# A nanobody against molybdopterin converting factor subunit 1

The target is molybdopterin converting factor subunit 1, from an Alphaproteobacteria bacterium.

Target sequence: MKVKYFAWLRQKVGTSEEDVSPPSDVATVQDLVTWLSAQSARHADAFSEAKVFGAAIDKKVATFATPIAGASEVAFFPPFTGG

Starting nanobody, numbered sequentially along the chain: QVQLVESGGGLVQAGGSLRLSCAASGNLTGNKIMGWYRQTPGSQRELVATIAAINGRFAGNTNYVDSVKGRFTISGDNAKNTVYLQMSSLKPEDTAVYYCNLRQLYEGFLALLQYWGQGTQVTVSS

Every structure and outcome here is a computer prediction, not a measurement.

## CDR1 and the other binding loops

We begin with N31->D, a variant predicted to bind far less tightly than the incumbent, our starting design. Binder N31 hydrogen-bonds to target D31, T34 and the backbone of Q30. Aspartate loses the side-chain hydrogen-bond donor and puts a negative charge beside target D31, which may be why no reliable pose emerges.

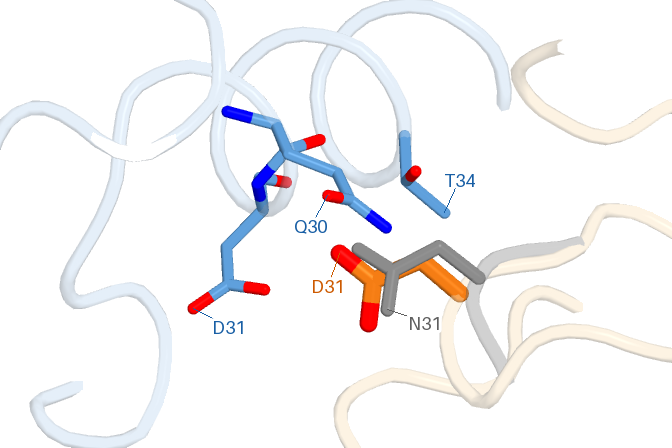
Binder N31->D near target Q30, D31 and T34, with the old side chain gray, the new one orange and target residues blue. In every panel, a dashed line is a polar contact in that particular model; only those that persist from model to model count as bonds in the text.

Next comes N55->K + G108->F + L112->V, predicted to be far looser than the incumbent. Binder N55 and G108 only graze the target, whereas L112 packs against target F47 and S48. Valine could shorten that reach, but with three mutations and no dependable pose, we cannot assign the blame.

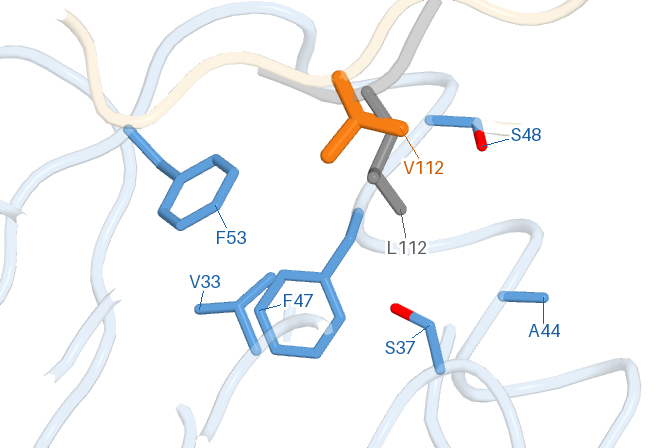
Binder L112->V near target V33, F47, S48 and F53.

## Target A38 and the patch around F47

With T50->I, we get a stronger predicted binder than the incumbent. Threonine in CDR2 hardly reaches target A38, while isoleucine packs against it, plausibly a better match for that nonpolar methyl group. Binder N63 also gains a hydrogen bond to the A38 backbone, although binder N31, R103 and L112 each lose one to the target's backbone. We carry I50 forward.

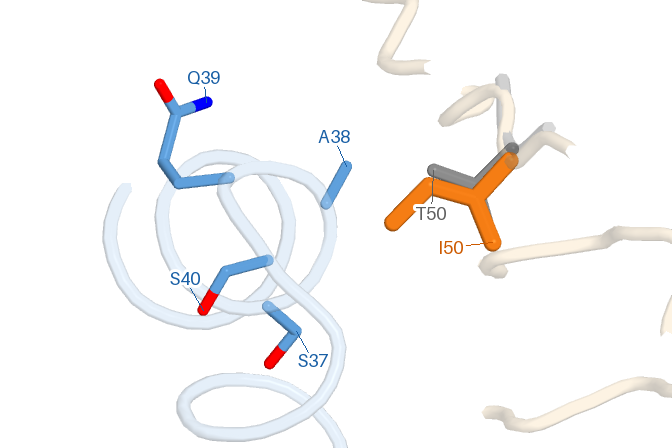
Binder T50->I near target S37, A38 and Q39.

For I33->V + E107->A + L112->F, predicted affinity improves on the incumbent. Binder L112 lies against target F47 and S48; phenylalanine instead meets target V33, F47 and F53, a hydrophobic patch that should suit an aromatic ring. The smaller valine in CDR1 keeps target T34 but gives up S37 and A38, and binder position 107 has no lasting contact either way. Binder R103 loses its salt bridge to target D45. The ring is a tempting explanation, but it is not tested alone. All three mutations enter the incumbent.

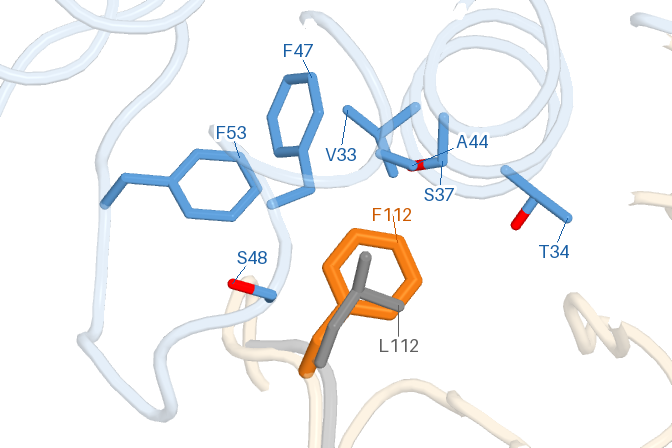
Binder L112->F near target V33, F47, S48 and F53.

## The CDR3 tip and the CDR2 flank

The I50->T + I54->L + L110->G variant is expected to bind far less tightly than the incumbent. Binder L110 packs against target V29, F53, G54 and F64, and its backbone hydrogen-bonds to that of F53. Glycine leaves only glancing contact. Meanwhile, T50 withdraws from target A38, and binder L54 trades target W35 for V26 and T34. Lost hydrophobic packing is a likely cause, though we cannot divide it among the sites.

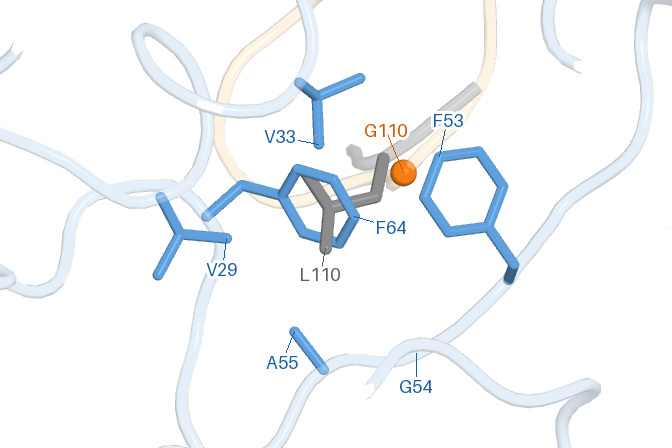
Binder L110->G near target V29, F53, G54 and F64.

Now take I50->T + Y106->D + L110->G, modelled as looser than the incumbent. This time binder G110 keeps the backbone hydrogen bond to target F53, but it has no side chain to pack with. The packing on target A38 fades again, and binder position 106 makes no stable contact before or after. The retained bond might help explain the milder drop, but the two variants also differ at binder positions 54 and 106.

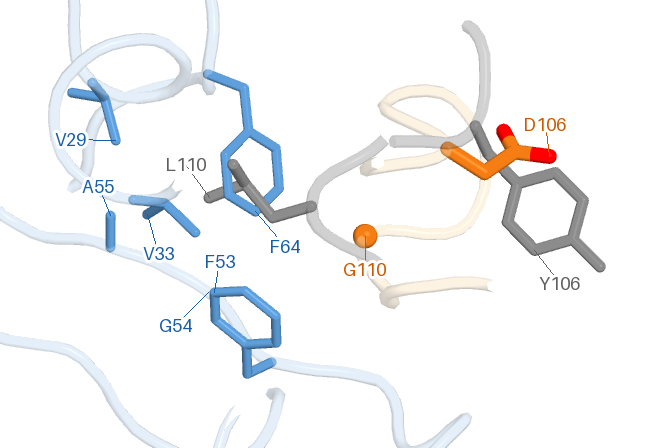
Binder L110->G and Y106->D, with target V29, F53 and F64 among the residues drawn.

The binder with I54->L + Y106->D + G108->A is a weaker predicted hit than the incumbent. Binder I54 rests on target D31 and W35; leucine, branched differently, contacts D25, D31 and T34 instead. Neither binder D106 nor A108 holds on to the target, and L110 slips off target V29 and F53. Leaving the tryptophan could matter, but this trial does not isolate it.

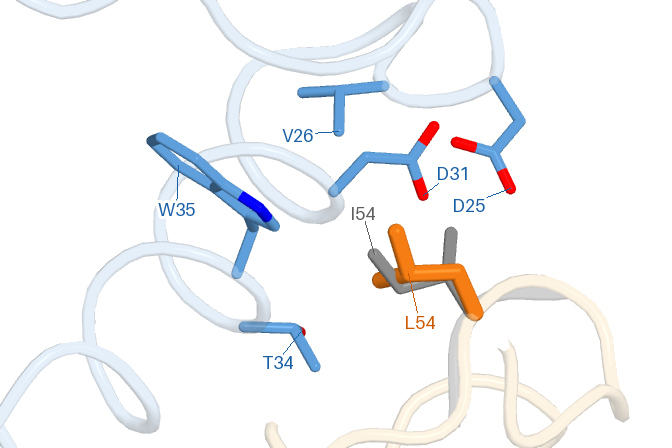
Binder I54->L near target D25, D31, T34 and W35.

With L110->H, expected affinity declines from the incumbent. Histidine preserves the backbone bond to target F53 and the packing on F64, but loses the packing on V29, F53 and G54. Here we have a single mutation, and it suggests that this largely nonpolar site prefers leucine to a flat, polar ring.

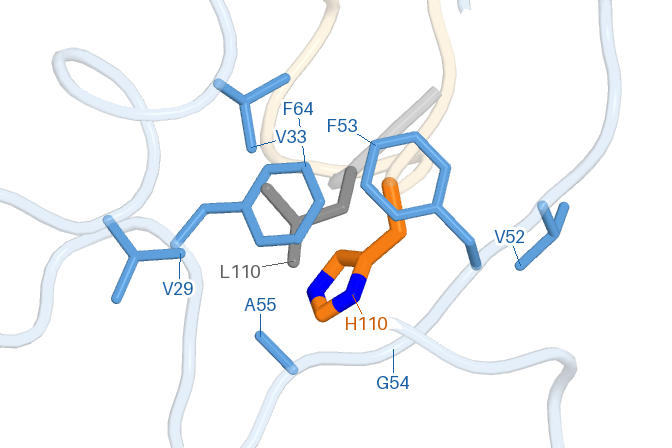
Binder L110->H near target V29, F53, G54 and F64.

## The rim of the interface

On its own, N55->R is predicted to bind less tightly than the incumbent. Binder N55 just brushes target D25 and D31. Arginine forms a salt bridge with D31 and a hydrogen bond to the D25 backbone. Elsewhere, though, binder L105 loses target V33 and binder F112 loses target F53. Perhaps polar contacts at the rim, which compete with water, cannot repay that lost packing.

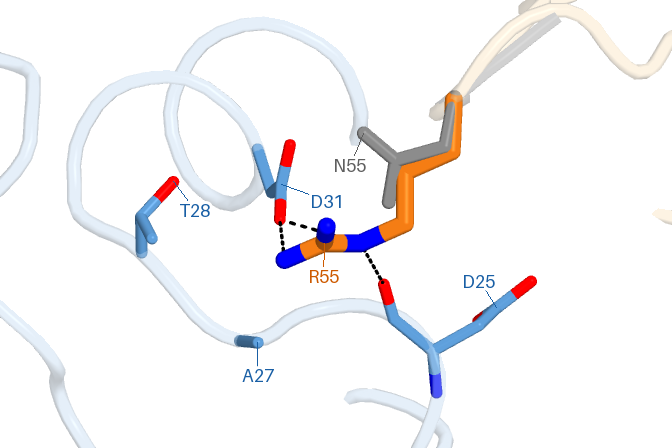
Binder N55->R near target D25, T28 and D31.

We turn to Y106->D by itself, computed to be looser than the incumbent. Neither side chain makes a steady target contact, so direct interactions do not explain the result. Nearby, binder L105, L110 and A111 lose target V33, V29 and V52, respectively, so tyrosine may help shape CDR3. This mutation could also account for some of the decline in the two earlier combinations that contain it.

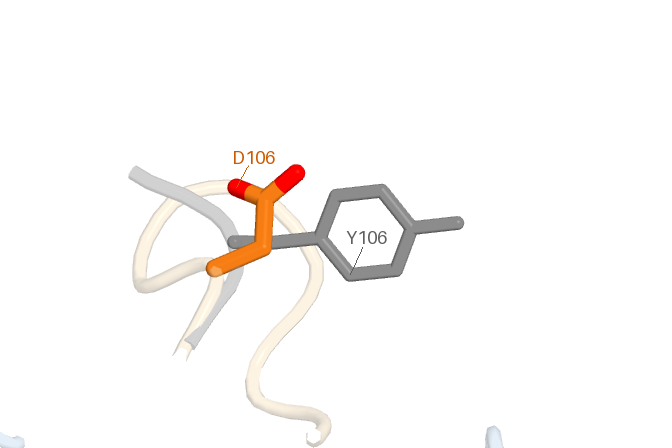
Binder Y106->D, with no target residue close enough to draw.

## Side-chain fit along the target's helix

F112->W gives a weaker predicted hit than the incumbent. Tryptophan keeps the contacts that binder F112 makes with target V33, F47 and F53, and adds T34. The contacts alone therefore do not explain the decline, although the larger ring may fit less comfortably.

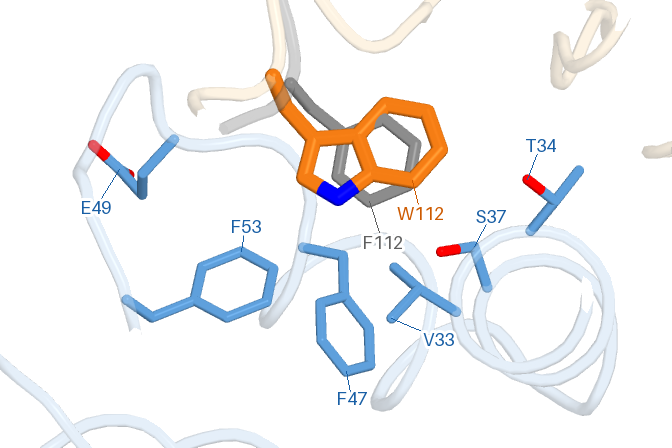
Binder F112->W near target V33, T34, F47 and F53.

For I50->T + I54->L + G108->A, predicted affinity falls far below the incumbent. Binder T50 replaces packing on target A38 with a hydrogen bond to its backbone. Binder L54 leaves target D31 and W35 for D25, V26 and T34, while A108, like glycine, only skims target F64. Binder L110 also loses its backbone bond to target F53. Both variants that pair T50 with L54 fare very poorly, which hints that the two isoleucines help seat the binder.

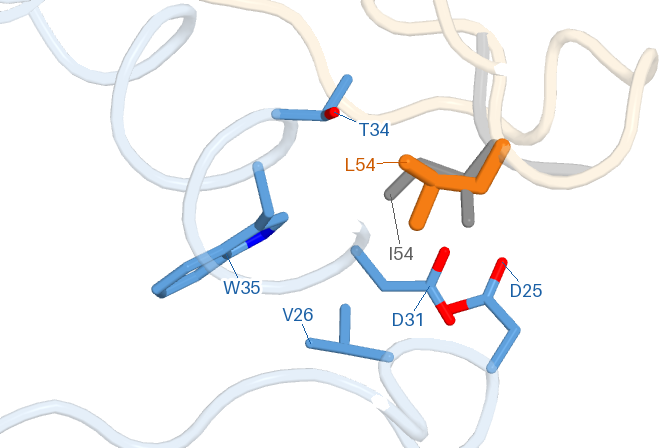
Binder I54->L near target D25, V26, T34 and W35.

Taken alone, A53->P is predicted to bind far less tightly than the incumbent. Both alanine and proline make only marginal contact with target T34. But proline constrains the backbone, and next door binder I54 loses target W35 and picks up D25. Binder L110 and F112 also lose packing, on target V29 and F53 respectively. A distorted CDR2 that shifts the whole binder would fit these changes.

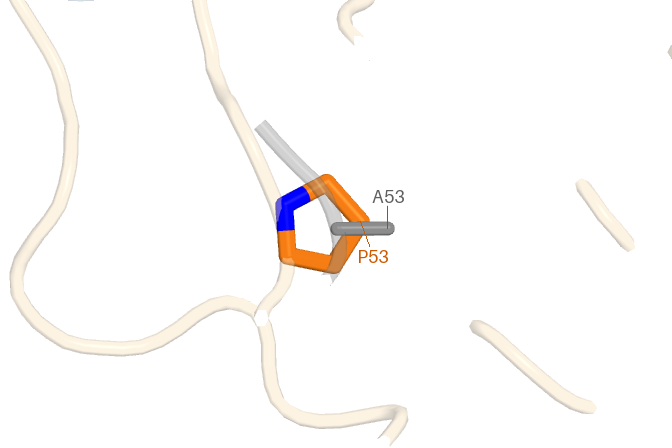
Binder A53->P, with no target residue near enough to be shown.

## CDR3 and the surface from Q30 to F53

Consider V33->I + R103->L + G108->F, modelled as far looser than the incumbent. Isoleucine in CDR1 regains target S37. Binder R103 packs against target A44 and S48, whereas leucine retains only S48 and removes a positive charge. Binder F108 finds no lasting partner, and L105 and L110 lose target V33 and V29. Replacing a flexible glycine might disturb the loop, but the three effects are inseparable here.

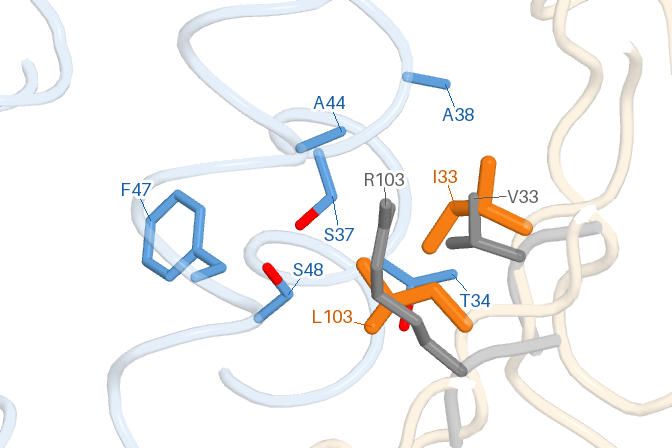
Binder R103->L and V33->I near target T34, S37, A44 and S48.

The binder with L105->Y is a far weaker predicted hit than the incumbent. Like leucine, tyrosine packs against target Q30 and V33, and it adds hydrogen bonds to Q30 and the F47 backbone. Yet binder L110 loses target V29 and its backbone bond to F53, and binder A111 loses target V52. The longer side chain seems to make its own contacts at its neighbors' expense.

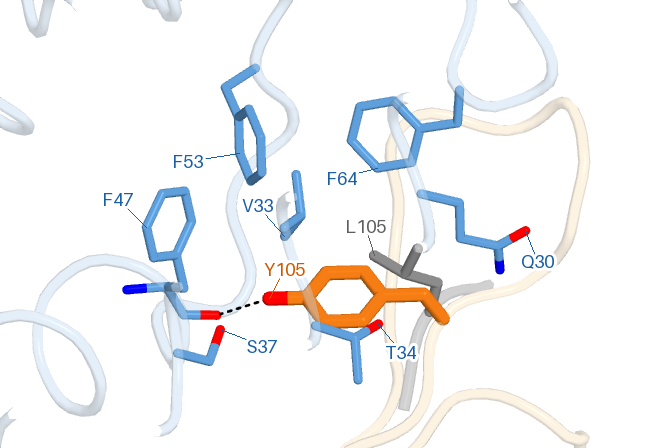
Binder L105->Y near target Q30, V33, F47 and F53.

With V33->T + G108->R + F112->S, expected affinity drops steeply from the incumbent. Serine contacts target S48 and hydrogen-bonds to its backbone, but abandons the target V33, F47 and F53 patch. Binder T33 scarcely reaches target T34, R108 makes no stable contact, and L110 again loses its backbone bond. Vacating the hydrophobic patch is a plausible cause, though it is not isolated.

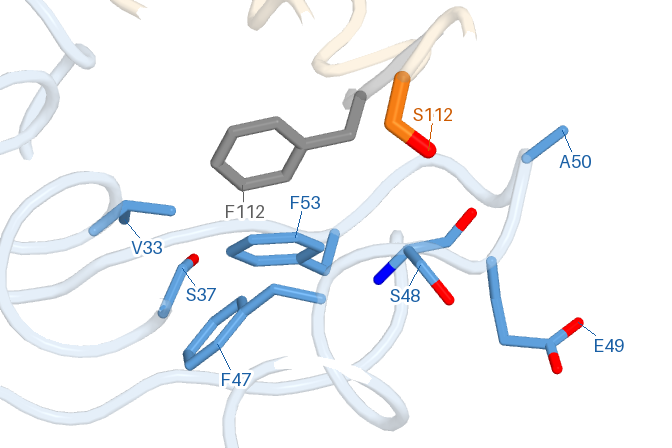
Binder F112->S near target V33, F47, S48 and F53.

The G108->D + F112->Y + Q114->L variant is expected to bind far less tightly than the incumbent. Tyrosine packs against target F47 and S48 but loses V33 and F53, perhaps because its hydroxyl is awkward to bury. Binder D108 still only grazes target F64, L114 loses glutamine's faint contact with target S48, and L110 loses its bond to the F53 backbone. Any of the three mutations could contribute.

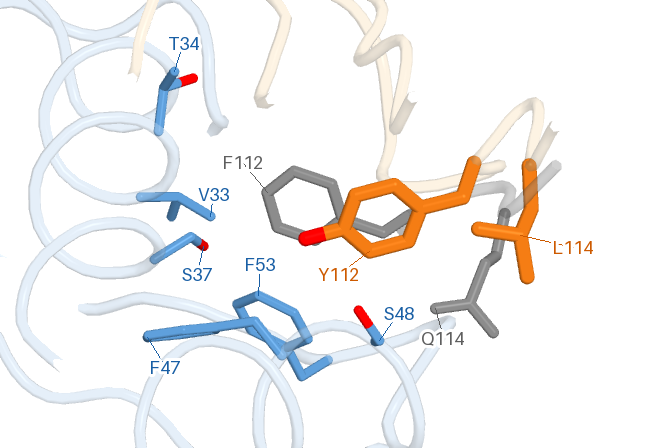
Binder F112->Y and Q114->L near target V33, F47, S48 and F53.

## What this target wants from a binder

The best design overall carries I33->V + T50->I + E107->A + L112->F. It is predicted to bind far better than the start, with moderate confidence in the modelled interface.

Final sequence: QVQLVESGGGLVQAGGSLRLSCAASGNLTGNKVMGWYRQTPGSQRELVAIIAAINGRFAGNTNYVDSVKGRFTISGDNAKNTVYLQMSSLKPEDTAVYYCNLRQLYAGFLAFLQYWGQGTQVTVSS

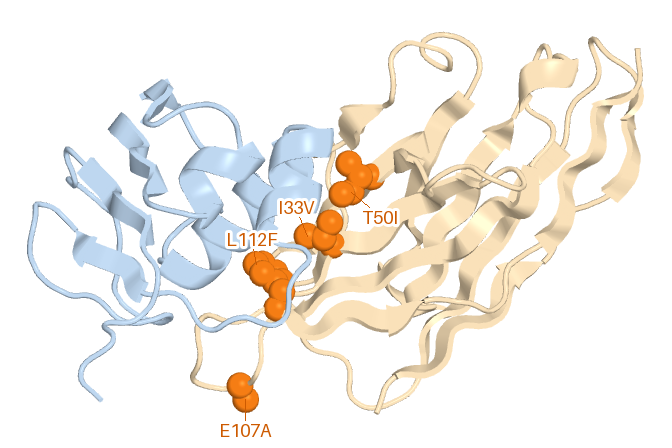
The final complex, with the target pale blue, the binder pale orange and the side chains that differ from the start as orange spheres.

The predictions favor well-fitted hydrophobic side chains in CDR3. Binder F112 covers target V33, F47 and F53, and does better than tryptophan. Binder L110 packs among target V29, F53, G54 and F64 while its backbone bonds to F53. Binder L105 sits on target Q30 and V33, where leucine is preferred to tyrosine.

Along the target's helix, the predictions favor isoleucine at binder position 50 against target A38 and, less certainly, at binder position 54 against target W35. Binder N31 supplies a neutral hydrogen-bond donor beside target Q30 and D31. Binder V33 and A107 are carried along without individual evidence.

The predictions disfavor a negative charge beside target D31, proline at binder position 53, histidine at 110 and aspartate at 106. Every variant that replaces binder G108 also fares worse, though always alongside other mutations. Above all, the predictions argue against adding a salt bridge or hydrogen bond when it costs CDR3 its hydrophobic packing.